The target is a bacterial protein containing a DUF1653 domain. Its sequence is: MKLPEPLPGRYRHYKGGEYEVVGVARHSESDEQLVVYRCLYDNNSLWVRPLAMFLETVPVDGRELPRFERIRAELPG

The binding site consists mainly of strands and loops, and mixes charged, aromatic and aliphatic side chains. The binder is an antibody Fv with this starting sequence: VH: QVQLVQSGAEVKKPGASVKVSCKGSGYTFENYVIHWVRQAPGQRLEWIGEILALNDFIKYNQKFKGRVTLTVDISASTAYMELSSLRSEDTAVYYCARGPDDPDSDILPIWGQGTLVTVSS VL: DVVMTQSPLSLPVTPGEPASISCRSSQSLDPGIGYTSLNWYLQKPGQSPQLLIYGVSNRASGVPDRFSGSGSGTDFTLKISRVEAEDVGVYYCMQSYGGLITFGQGTKVEIK

Here is the predicted structure of the unmutated complex.
């Protein structure tokens, strides 16, 4: 089953840091889908995360939070 | 030359509190998660909790919730772990550890030197 | 919580010979969450733990290639292809599924 592809744009990690999702890459040998994202509070470092993990929720103090949540409609000021 | 330097050994009586410090250098302190881990004599490592000062994120191991408080002084580049209502089984070496550049990863690449806390009557 | 179980707990070795340490989790670390957050640490006598392997099989910076990790699901292995005297210490596996961190009991590797 193919999981929904995250839209490019600004996301907030469940620990509060903000990231720019560039898109989804495919590993050329394994066909594994990897979300490519950039850290916005350091040297703009690029990271990858398996798509299923990027889309999961994380338990924090008995609550389920999205690992990454899209920040929509409101542009930074 | 990222470094974490912890405060010195402490000897406490049961019922007291202890506050261990962890000073970071060589990086932008508030941008990285600081984890706290302890190791009682001859026992496995035990995770206490984590704090990210940038966003006021704190997560505790439920075993310690209510007795442990994690704080950060950003201007001093120092994290603190305070453990209250000490018992003899809290005797352990307490470590701070810094997370990696990717805060979504909970690996512990950089560790402080450890602080021995002895709780004895 | 996910319980991590290591075997053996004590591993006497002769320098130059291979060593293998097993780590088993009480639940799968793979399905449904994507990437496996299974890591290995070495604590040399009198020192802080140091990261050896992260994400099952990736060596941390500065770690010699004689160290390798493998496994999936609930069963993971750390191998040292040729043990050296500097490799003595206690080896711990660690998992961080869902942000909850737990360690194995440790495997003490010592020269016999």
């Amino acid at each position: 089953m193919k999981l929904p592809e995250p839209l490019p744009g600004r996301y907030r990690h469940y620990k509060g840091g903000e990231y720019e999702v560039v898109g989804v890459a495919r590993h050329s040998e394994s066909d594994e889908q990897l979300v490519v994202y950039r850290c916005l509070y350091d040297n703009n470092s690029l990271w990858v995360r398996p798509l299923a993990m990027f889309l999961e929720t994380v338990p924090v103090d008995g609550r389920e939070l999205p690992r990454f949540e899209r920040i929509r409609a409101e542009l930074p000021g | 030359q990222v470094q974490l330097v912890q405060s010195g050994a402490e000897v406490k009586k049961p019922g007291a509190s202890v506050k261990v410090s962890c000073k970071g250098s060589g990086y932008t302190f508030e941008n990285y998660v600081i984890h706290w881990v302890r190791q009682a004599p001859g026992q496995r490592l035990e995770w206490i909790g984590e704090i990210l000062a940038l966003n006021d994120f704190i997560k505790y191991n439920q075993k310690f919730k209510g007795r442990v408080t994690l704080t950060v002084d950003i201007s001093a580049s120092t994290a603190y772990m305070e453990l209250s209502s000490l018992r003899s089984e809290d005797t352990a070496v307490y470590y701070c550890a810094r997370g990696p550049d990717d805060p979504d990863s909970d690996i512990l690449p950089i560790w402080g030197q450890g602080t021995l806390v002895t709780v004895s009557s | 919580d996910v319980v991590m179980t290591q075997s053996p707990l004590s591993l006497p070795v002769t320098p130059g010979e291979p060593a293998s340490i097993s780590c088993r989790s009480s639940q799968s670390l793979d399905p449904g969450i994507g990437y496996t957050s299974l890591n290995w640490y070495l604590q040399k006598p009198g020192q802080s733990p140091q990261l050896l392997i992260y994400g099952v099989s990736n060596r941390a910076s500065g770690v010699p290639d004689r160290f390798s990790g493998s496994g999936s699901g609930t069963d993971f292995t750390l191998k040292i292809s040729r043990v050296e005297a500097e490799d003595v210490g206690v080896y711990y596996c660690m998992q961080s599924y869902g942000g909850l961190i737990t360690f194995g009991q440790g495997t003490k590797v010592e020269i016999k």

All structures and outcomes described here are model predictions, and none is an experimental measurement. Numbering is sequential along each chain. Binder residues are labelled heavy or light, and all others belong to the target.

In the starting complex, heavy Glu50 and heavy Asp106 form salt bridges with target Lys15, and the heavy CDR-H2 loop lies against the segment from Tyr14 to Gly16. In CDR-H3, heavy Asp102 pairs with Arg49, and heavy Asp104 with Arg49 and Arg67.

## Step 1: Heavy position 31

With heavy asparagine 31 to leucine, predicted binding stays about level. The asparagine, in CDR-H1, rests against target Tyr41 and hydrogen-bonds to its backbone. Leucine cannot make that bond and only grazes the tyrosine, which suggests that the contact contributes little. The starting design is retained.

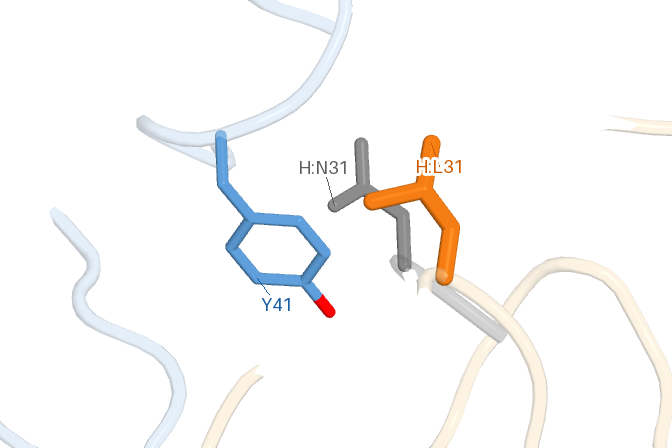
Heavy asparagine 31 to leucine beside target Tyr41, with the old side chain in gray, the new one in orange and target residues in blue. These views use one predicted model apiece and draw its polar contacts as dashes; only those that persist from model to model count as bonds in the text.

## Step 2: Heavy position 105

Heavy serine 105 to arginine probably makes no real difference to predicted affinity. The CDR-H3 serine brushes target Arg49, whereas the arginine finds no lasting partner. Nearby contacts rearrange without net benefit: heavy Asp104 reaches Met53, for example, while heavy Asp102 loses its hydrogen bond to Tyr37. The serine stays.

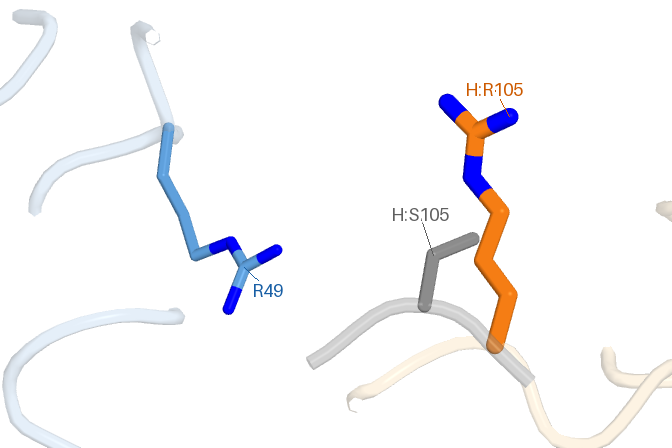
Heavy serine 105 to arginine, with target Arg49.

## Step 3: Heavy position 57

Against the best design so far, the variant with heavy phenylalanine 57 to leucine is predicted to be the weaker binder. The CDR-H2 ring lies against target Tyr14 and Lys15, and a smaller side chain may cover them less well. The variant cannot be placed reliably on the target, so its contacts cannot confirm this. It is set aside.

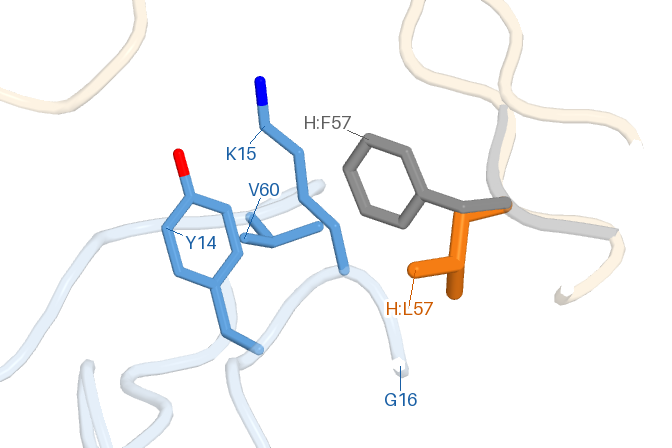
Heavy phenylalanine 57 to leucine, overlaid on the earlier pose, with target Tyr14, Lys15, Gly16 and Val60.

## Step 4: Heavy 106 and light 35

Combining heavy aspartate 106 to asparagine with light tyrosine 35 to phenylalanine gives a variant computed to bind about as strongly as the best design so far. At heavy 106, the salt bridge to target Lys15 becomes a hydrogen bond, while light 35, in CDR-L1, leaves Pro50 and Met53. The pose shifts, and new hydrogen bonds from heavy Thr28 and heavy Tyr32 to Asp42 may compensate. Neither substitution is kept.

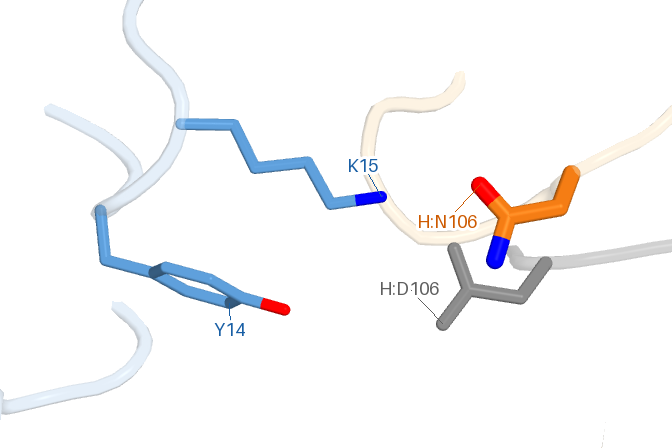
Heavy aspartate 106 to asparagine, with target Tyr14 and Lys15.

## Step 5: Light position 99

Taken alone, light glycine 99 to serine may well leave modelled binding as tight as before. Both residues make only glancing contact with target Tyr14 from CDR-L3, so the added hydroxyl appears to have little to engage. The glycine remains.

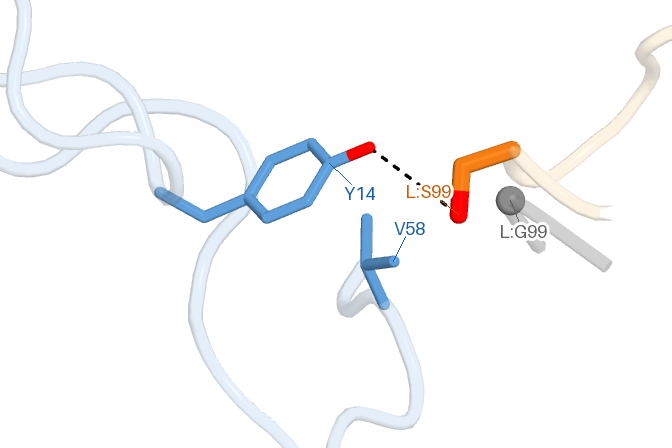
Light glycine 99 to serine, with target Tyr14 and Val58.

## Step 6: Heavy 55 and light 35

In the modelled complex, heavy asparagine 55 to arginine together with light tyrosine 35 to phenylalanine makes binding less favorable. Heavy Asn55, in CDR-H2, hydrogen-bonds to the backbone of target Lys15 and touches Gly16, but the variant has no dependable pose for comparison. A positive charge near Lys15 is a plausible cause, since the light substitution is tolerated in step 4, although neither is tested alone. Both are dropped.

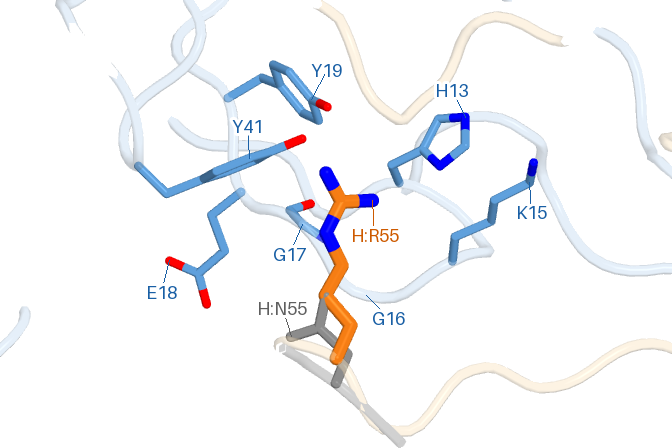
Heavy asparagine 55 to arginine, overlaid on the earlier pose, with target residues including Lys15, Gly16, Gly17 and Tyr41.

## Step 7: Light positions 34 and 98

With light glycine 34 to aspartate and light glycine 98 to arginine, predicted binding rises sharply. Both glycines scarcely reach the target. Light Arg98, in CDR-L3, now lies along Glu56 and Pro59, hydrogen-bonds to the backbone and side chain of Thr57, and forms a salt bridge with Glu64. Its long stem and positive tip seem well suited to this acidic stretch. Light Asp34, in CDR-L1, has no steady partner, though this pairing cannot separate their effects. Despite some lost heavy-chain contacts with Tyr37 and Tyr41, the variant becomes the best design so far.

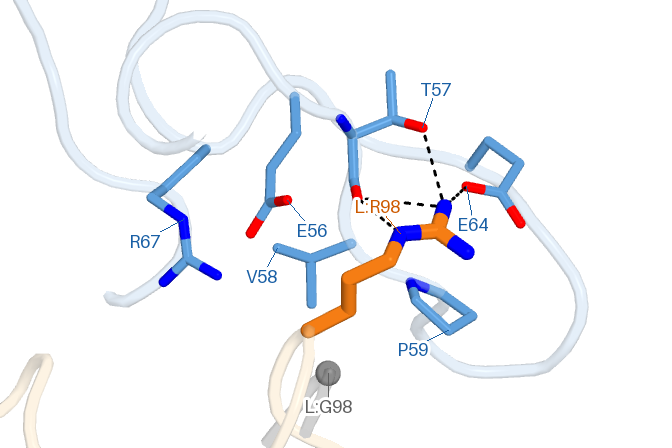
Light glycine 98 to arginine, with target Glu56, Thr57, Pro59 and Glu64.

## Step 8: Light position 31

Light proline 31 to tyrosine reads as a probable gain in predicted affinity. The CDR-L1 proline only skims target Glu32. The tyrosine settles against Pro50, Met53 and Glu56 and hydrogen-bonds to Glu56 and Arg67. A ring with a polar tip apparently serves both the nonpolar patch and its charged border. The substitution is carried forward.

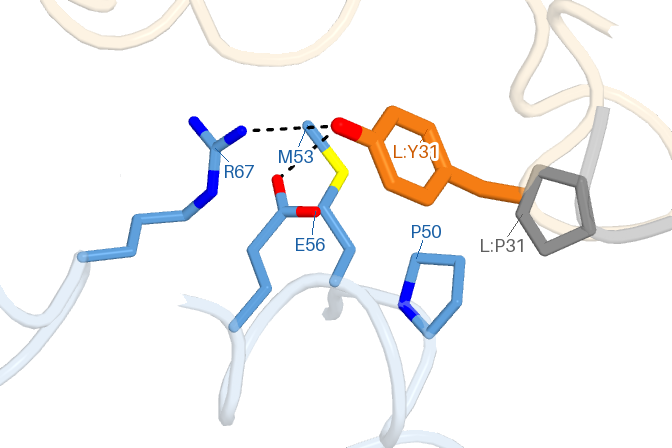
Light proline 31 to tyrosine, with target Pro50, Met53, Glu56 and Arg67.

## Step 9: Light position 31

Against the best design so far, the variant with light tyrosine 31 to aspartate is expected to be the weaker binder. Aspartate still touches target Met53, but gives up Pro50 and the hydrogen bonds, and places a negative charge near Glu56. Lost contact and repulsion probably both contribute. The tyrosine stays.

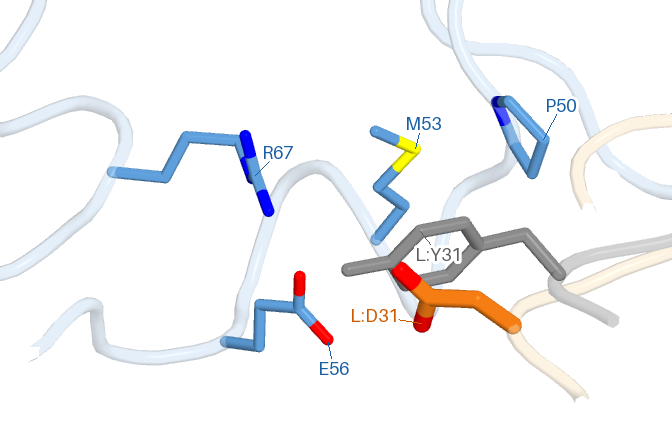
Light tyrosine 31 to aspartate, with target Pro50, Met53, Glu56 and Arg67.

## Step 10: Light position 33

Light isoleucine 33 to leucine gives a variant computed to bind about as strongly as the best design so far. This CDR-L1 side chain trades target Ser30 for His27 and Leu34, while its contact with Glu32 and its backbone hydrogen bond to that residue persist. The exchange appears even, and isoleucine is retained.

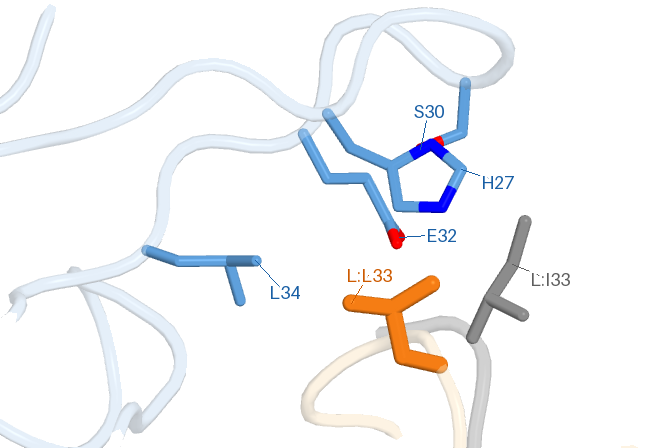
Light isoleucine 33 to leucine, with target His27, Ser30, Glu32 and Leu34.

## Step 11: Heavy position 57

Taken alone, heavy phenylalanine 57 to isoleucine is predicted to make binding far less tight. The ring covers target Tyr14, Lys15 and Val60, whereas isoleucine hardly reaches Tyr14 and Lys15. The backbone of heavy Tyr60 also loses its hydrogen bond to Asp61, and new contacts elsewhere with Gly16 and Tyr41 do not compensate. With step 3, this suggests that the position needs the reach and flat face of a ring as well as hydrophobicity. Phenylalanine stays.

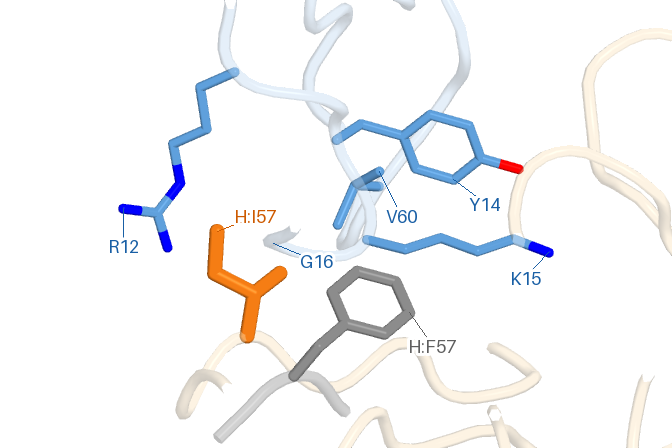
Heavy phenylalanine 57 to isoleucine, with target Tyr14, Lys15 and Val60.

## Step 12: Heavy positions 31 and 52

In the modelled complex, heavy asparagine 31 to lysine with heavy leucine 52 to glutamate makes binding far less favorable. Their direct contacts explain little: heavy 31 goes from no stable contact to grazing target Tyr41, and heavy 52, in CDR-H2, remains at the edge of Lys15. However, heavy Asn55 loses its hydrogen bond to the Lys15 backbone, and heavy Asp101 approaches the similarly charged Asp42, so the cost may be indirect. Neither substitution is kept.

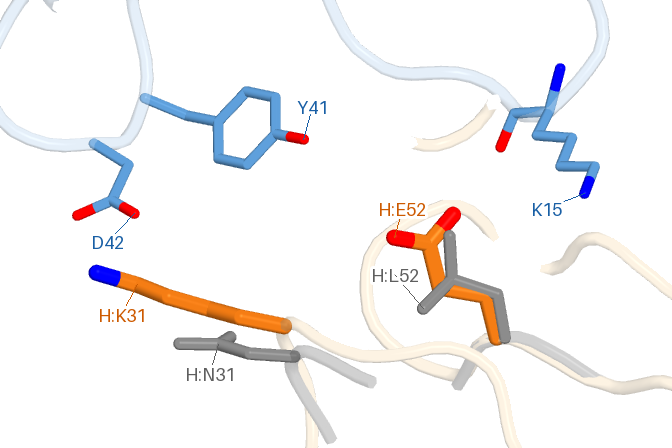
Heavy asparagine 31 to lysine and heavy leucine 52 to glutamate, with target Lys15, Tyr41 and Asp42.

## Step 13: Light position 33

With light isoleucine 33 to valine, predicted binding holds about steady. The shorter side chain loses target Ser30 but still meets Glu32. All the residues tried here keep the backbone hydrogen bond to Glu32, which may explain the tolerance. The design is unchanged.

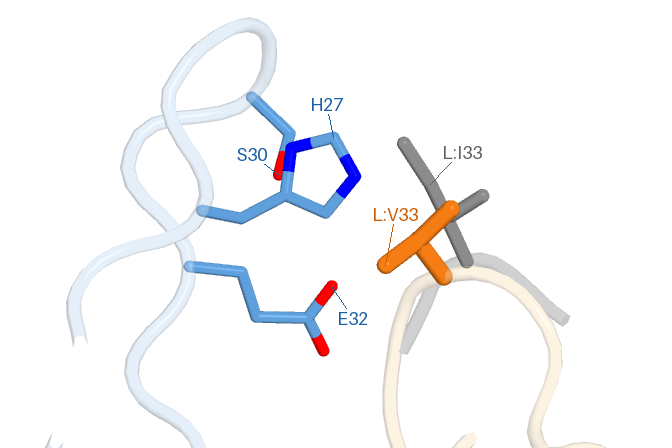
Light isoleucine 33 to valine, with target His27, Ser30 and Glu32.

## Step 14: Heavy position 55

Heavy asparagine 55 to phenylalanine probably brings a gain in predicted affinity. The hydrogen bond to the backbone of target Lys15 disappears, but the ring keeps contact with Lys15 and Gly16 and extends to Gly17 and Tyr41. Heavy Leu54 also regains Tyr41, as heavy Pro103 loses it. Glycines leave the backbone accessible, and covering it with a flat, uncharged ring seems to outweigh the lost bond. The substitution is carried forward.

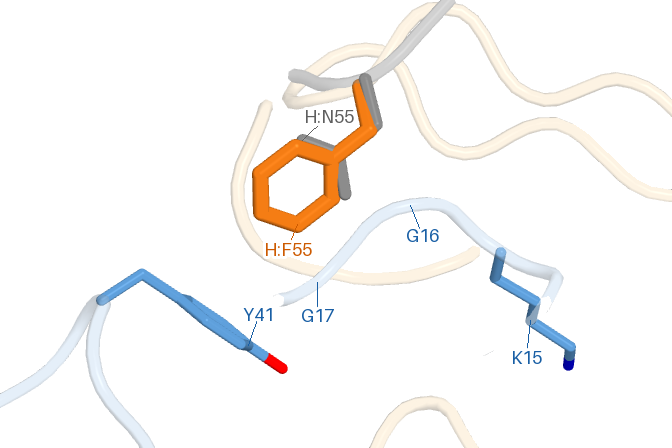
Heavy asparagine 55 to phenylalanine, with target Lys15, Gly16, Gly17 and Tyr41.

## Step 15: Heavy position 31

Against the best design so far, the variant with heavy asparagine 31 to lysine is predicted to bind about equally well. Where asparagine has no steady contact, lysine forms a salt bridge with target Asp42, perhaps too exposed to water to add much. It is not kept. Its neutrality points to heavy Glu52 as the likelier liability in step 12, although the background differs.

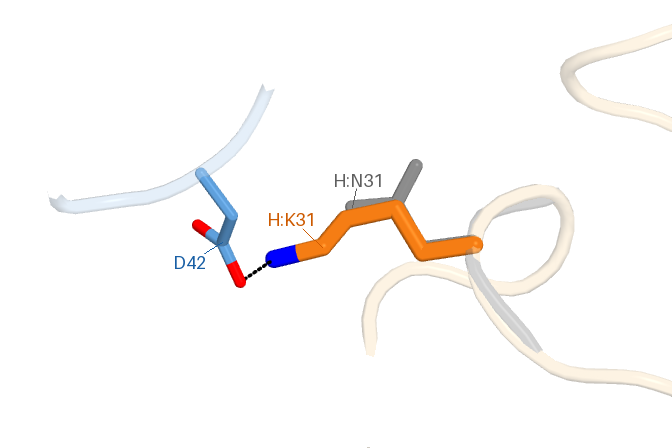
Heavy asparagine 31 to lysine, with target Asp42.

## Step 16: Light position 34

Light aspartate 34 to glycine gives a variant computed to bind about as strongly as the best design so far. Neither residue engages the target consistently, though light Tyr35 gains contact with target Leu34. Because this reversal has no evident cost, light Arg98 probably accounts for the gain in step 7. The aspartate remains.

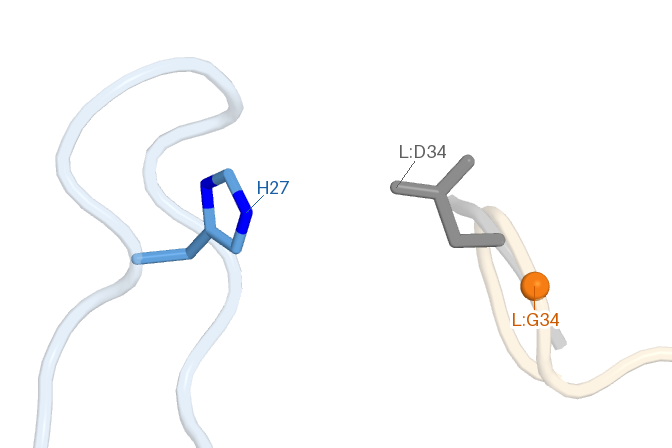
Light aspartate 34 to glycine, with target His27.

## The resulting design

The best design overall carries heavy Phe55, light Tyr31, light Asp34 and light Arg98, and is predicted to bind far more strongly than the start. Its sequence is: VH: QVQLVQSGAEVKKPGASVKVSCKGSGYTFENYVIHWVRQAPGQRLEWIGEILALFDFIKYNQKFKGRVTLTVDISASTAYMELSSLRSEDTAVYYCARGPDDPDSDILPIWGQGTLVTVSS VL: DVVMTQSPLSLPVTPGEPASISCRSSQSLDYGIDYTSLNWYLQKPGQSPQLLIYGVSNRASGVPDRFSGSGSGTDFTLKISRVEAEDVGVYYCMQSYRGLITFGQGTKVEIK

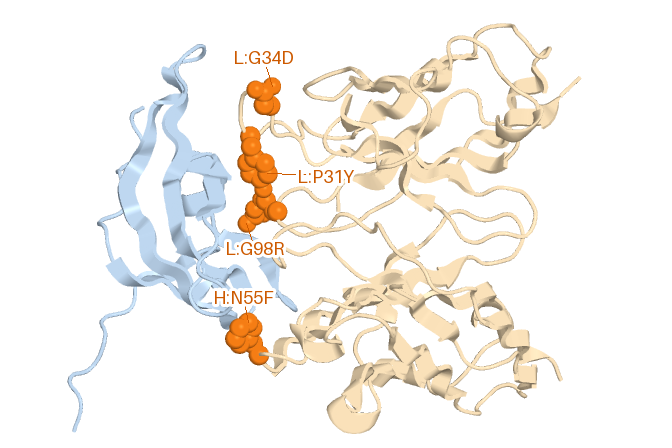
The whole final complex, with the target in pale blue, the binder in pale orange and side chains that differ from the start as orange spheres.

The predictions favor aromatic rings at heavy 55 and heavy 57, covering the target from Tyr14 to Gly17 and reaching Tyr41 and Val60. They also favor tyrosine at light 31, linking Met53 with Glu56 and Arg67, and arginine at light 98, reaching Thr57 and Glu64. Acidic residues at heavy 50, 102, 104 and 106 continue to pair with Lys15, Arg49 and Arg67, although their individual contributions are not isolated.

Heavy 31 and 105 and light 33, 34 and 99 appear tolerant of the substitutions tried. The predictions disfavor branched aliphatic residues at heavy 57 and a negative charge at light 31. Less certainly, because these are tested only in pairs, they also argue against arginine at heavy 55 and glutamate at heavy 52.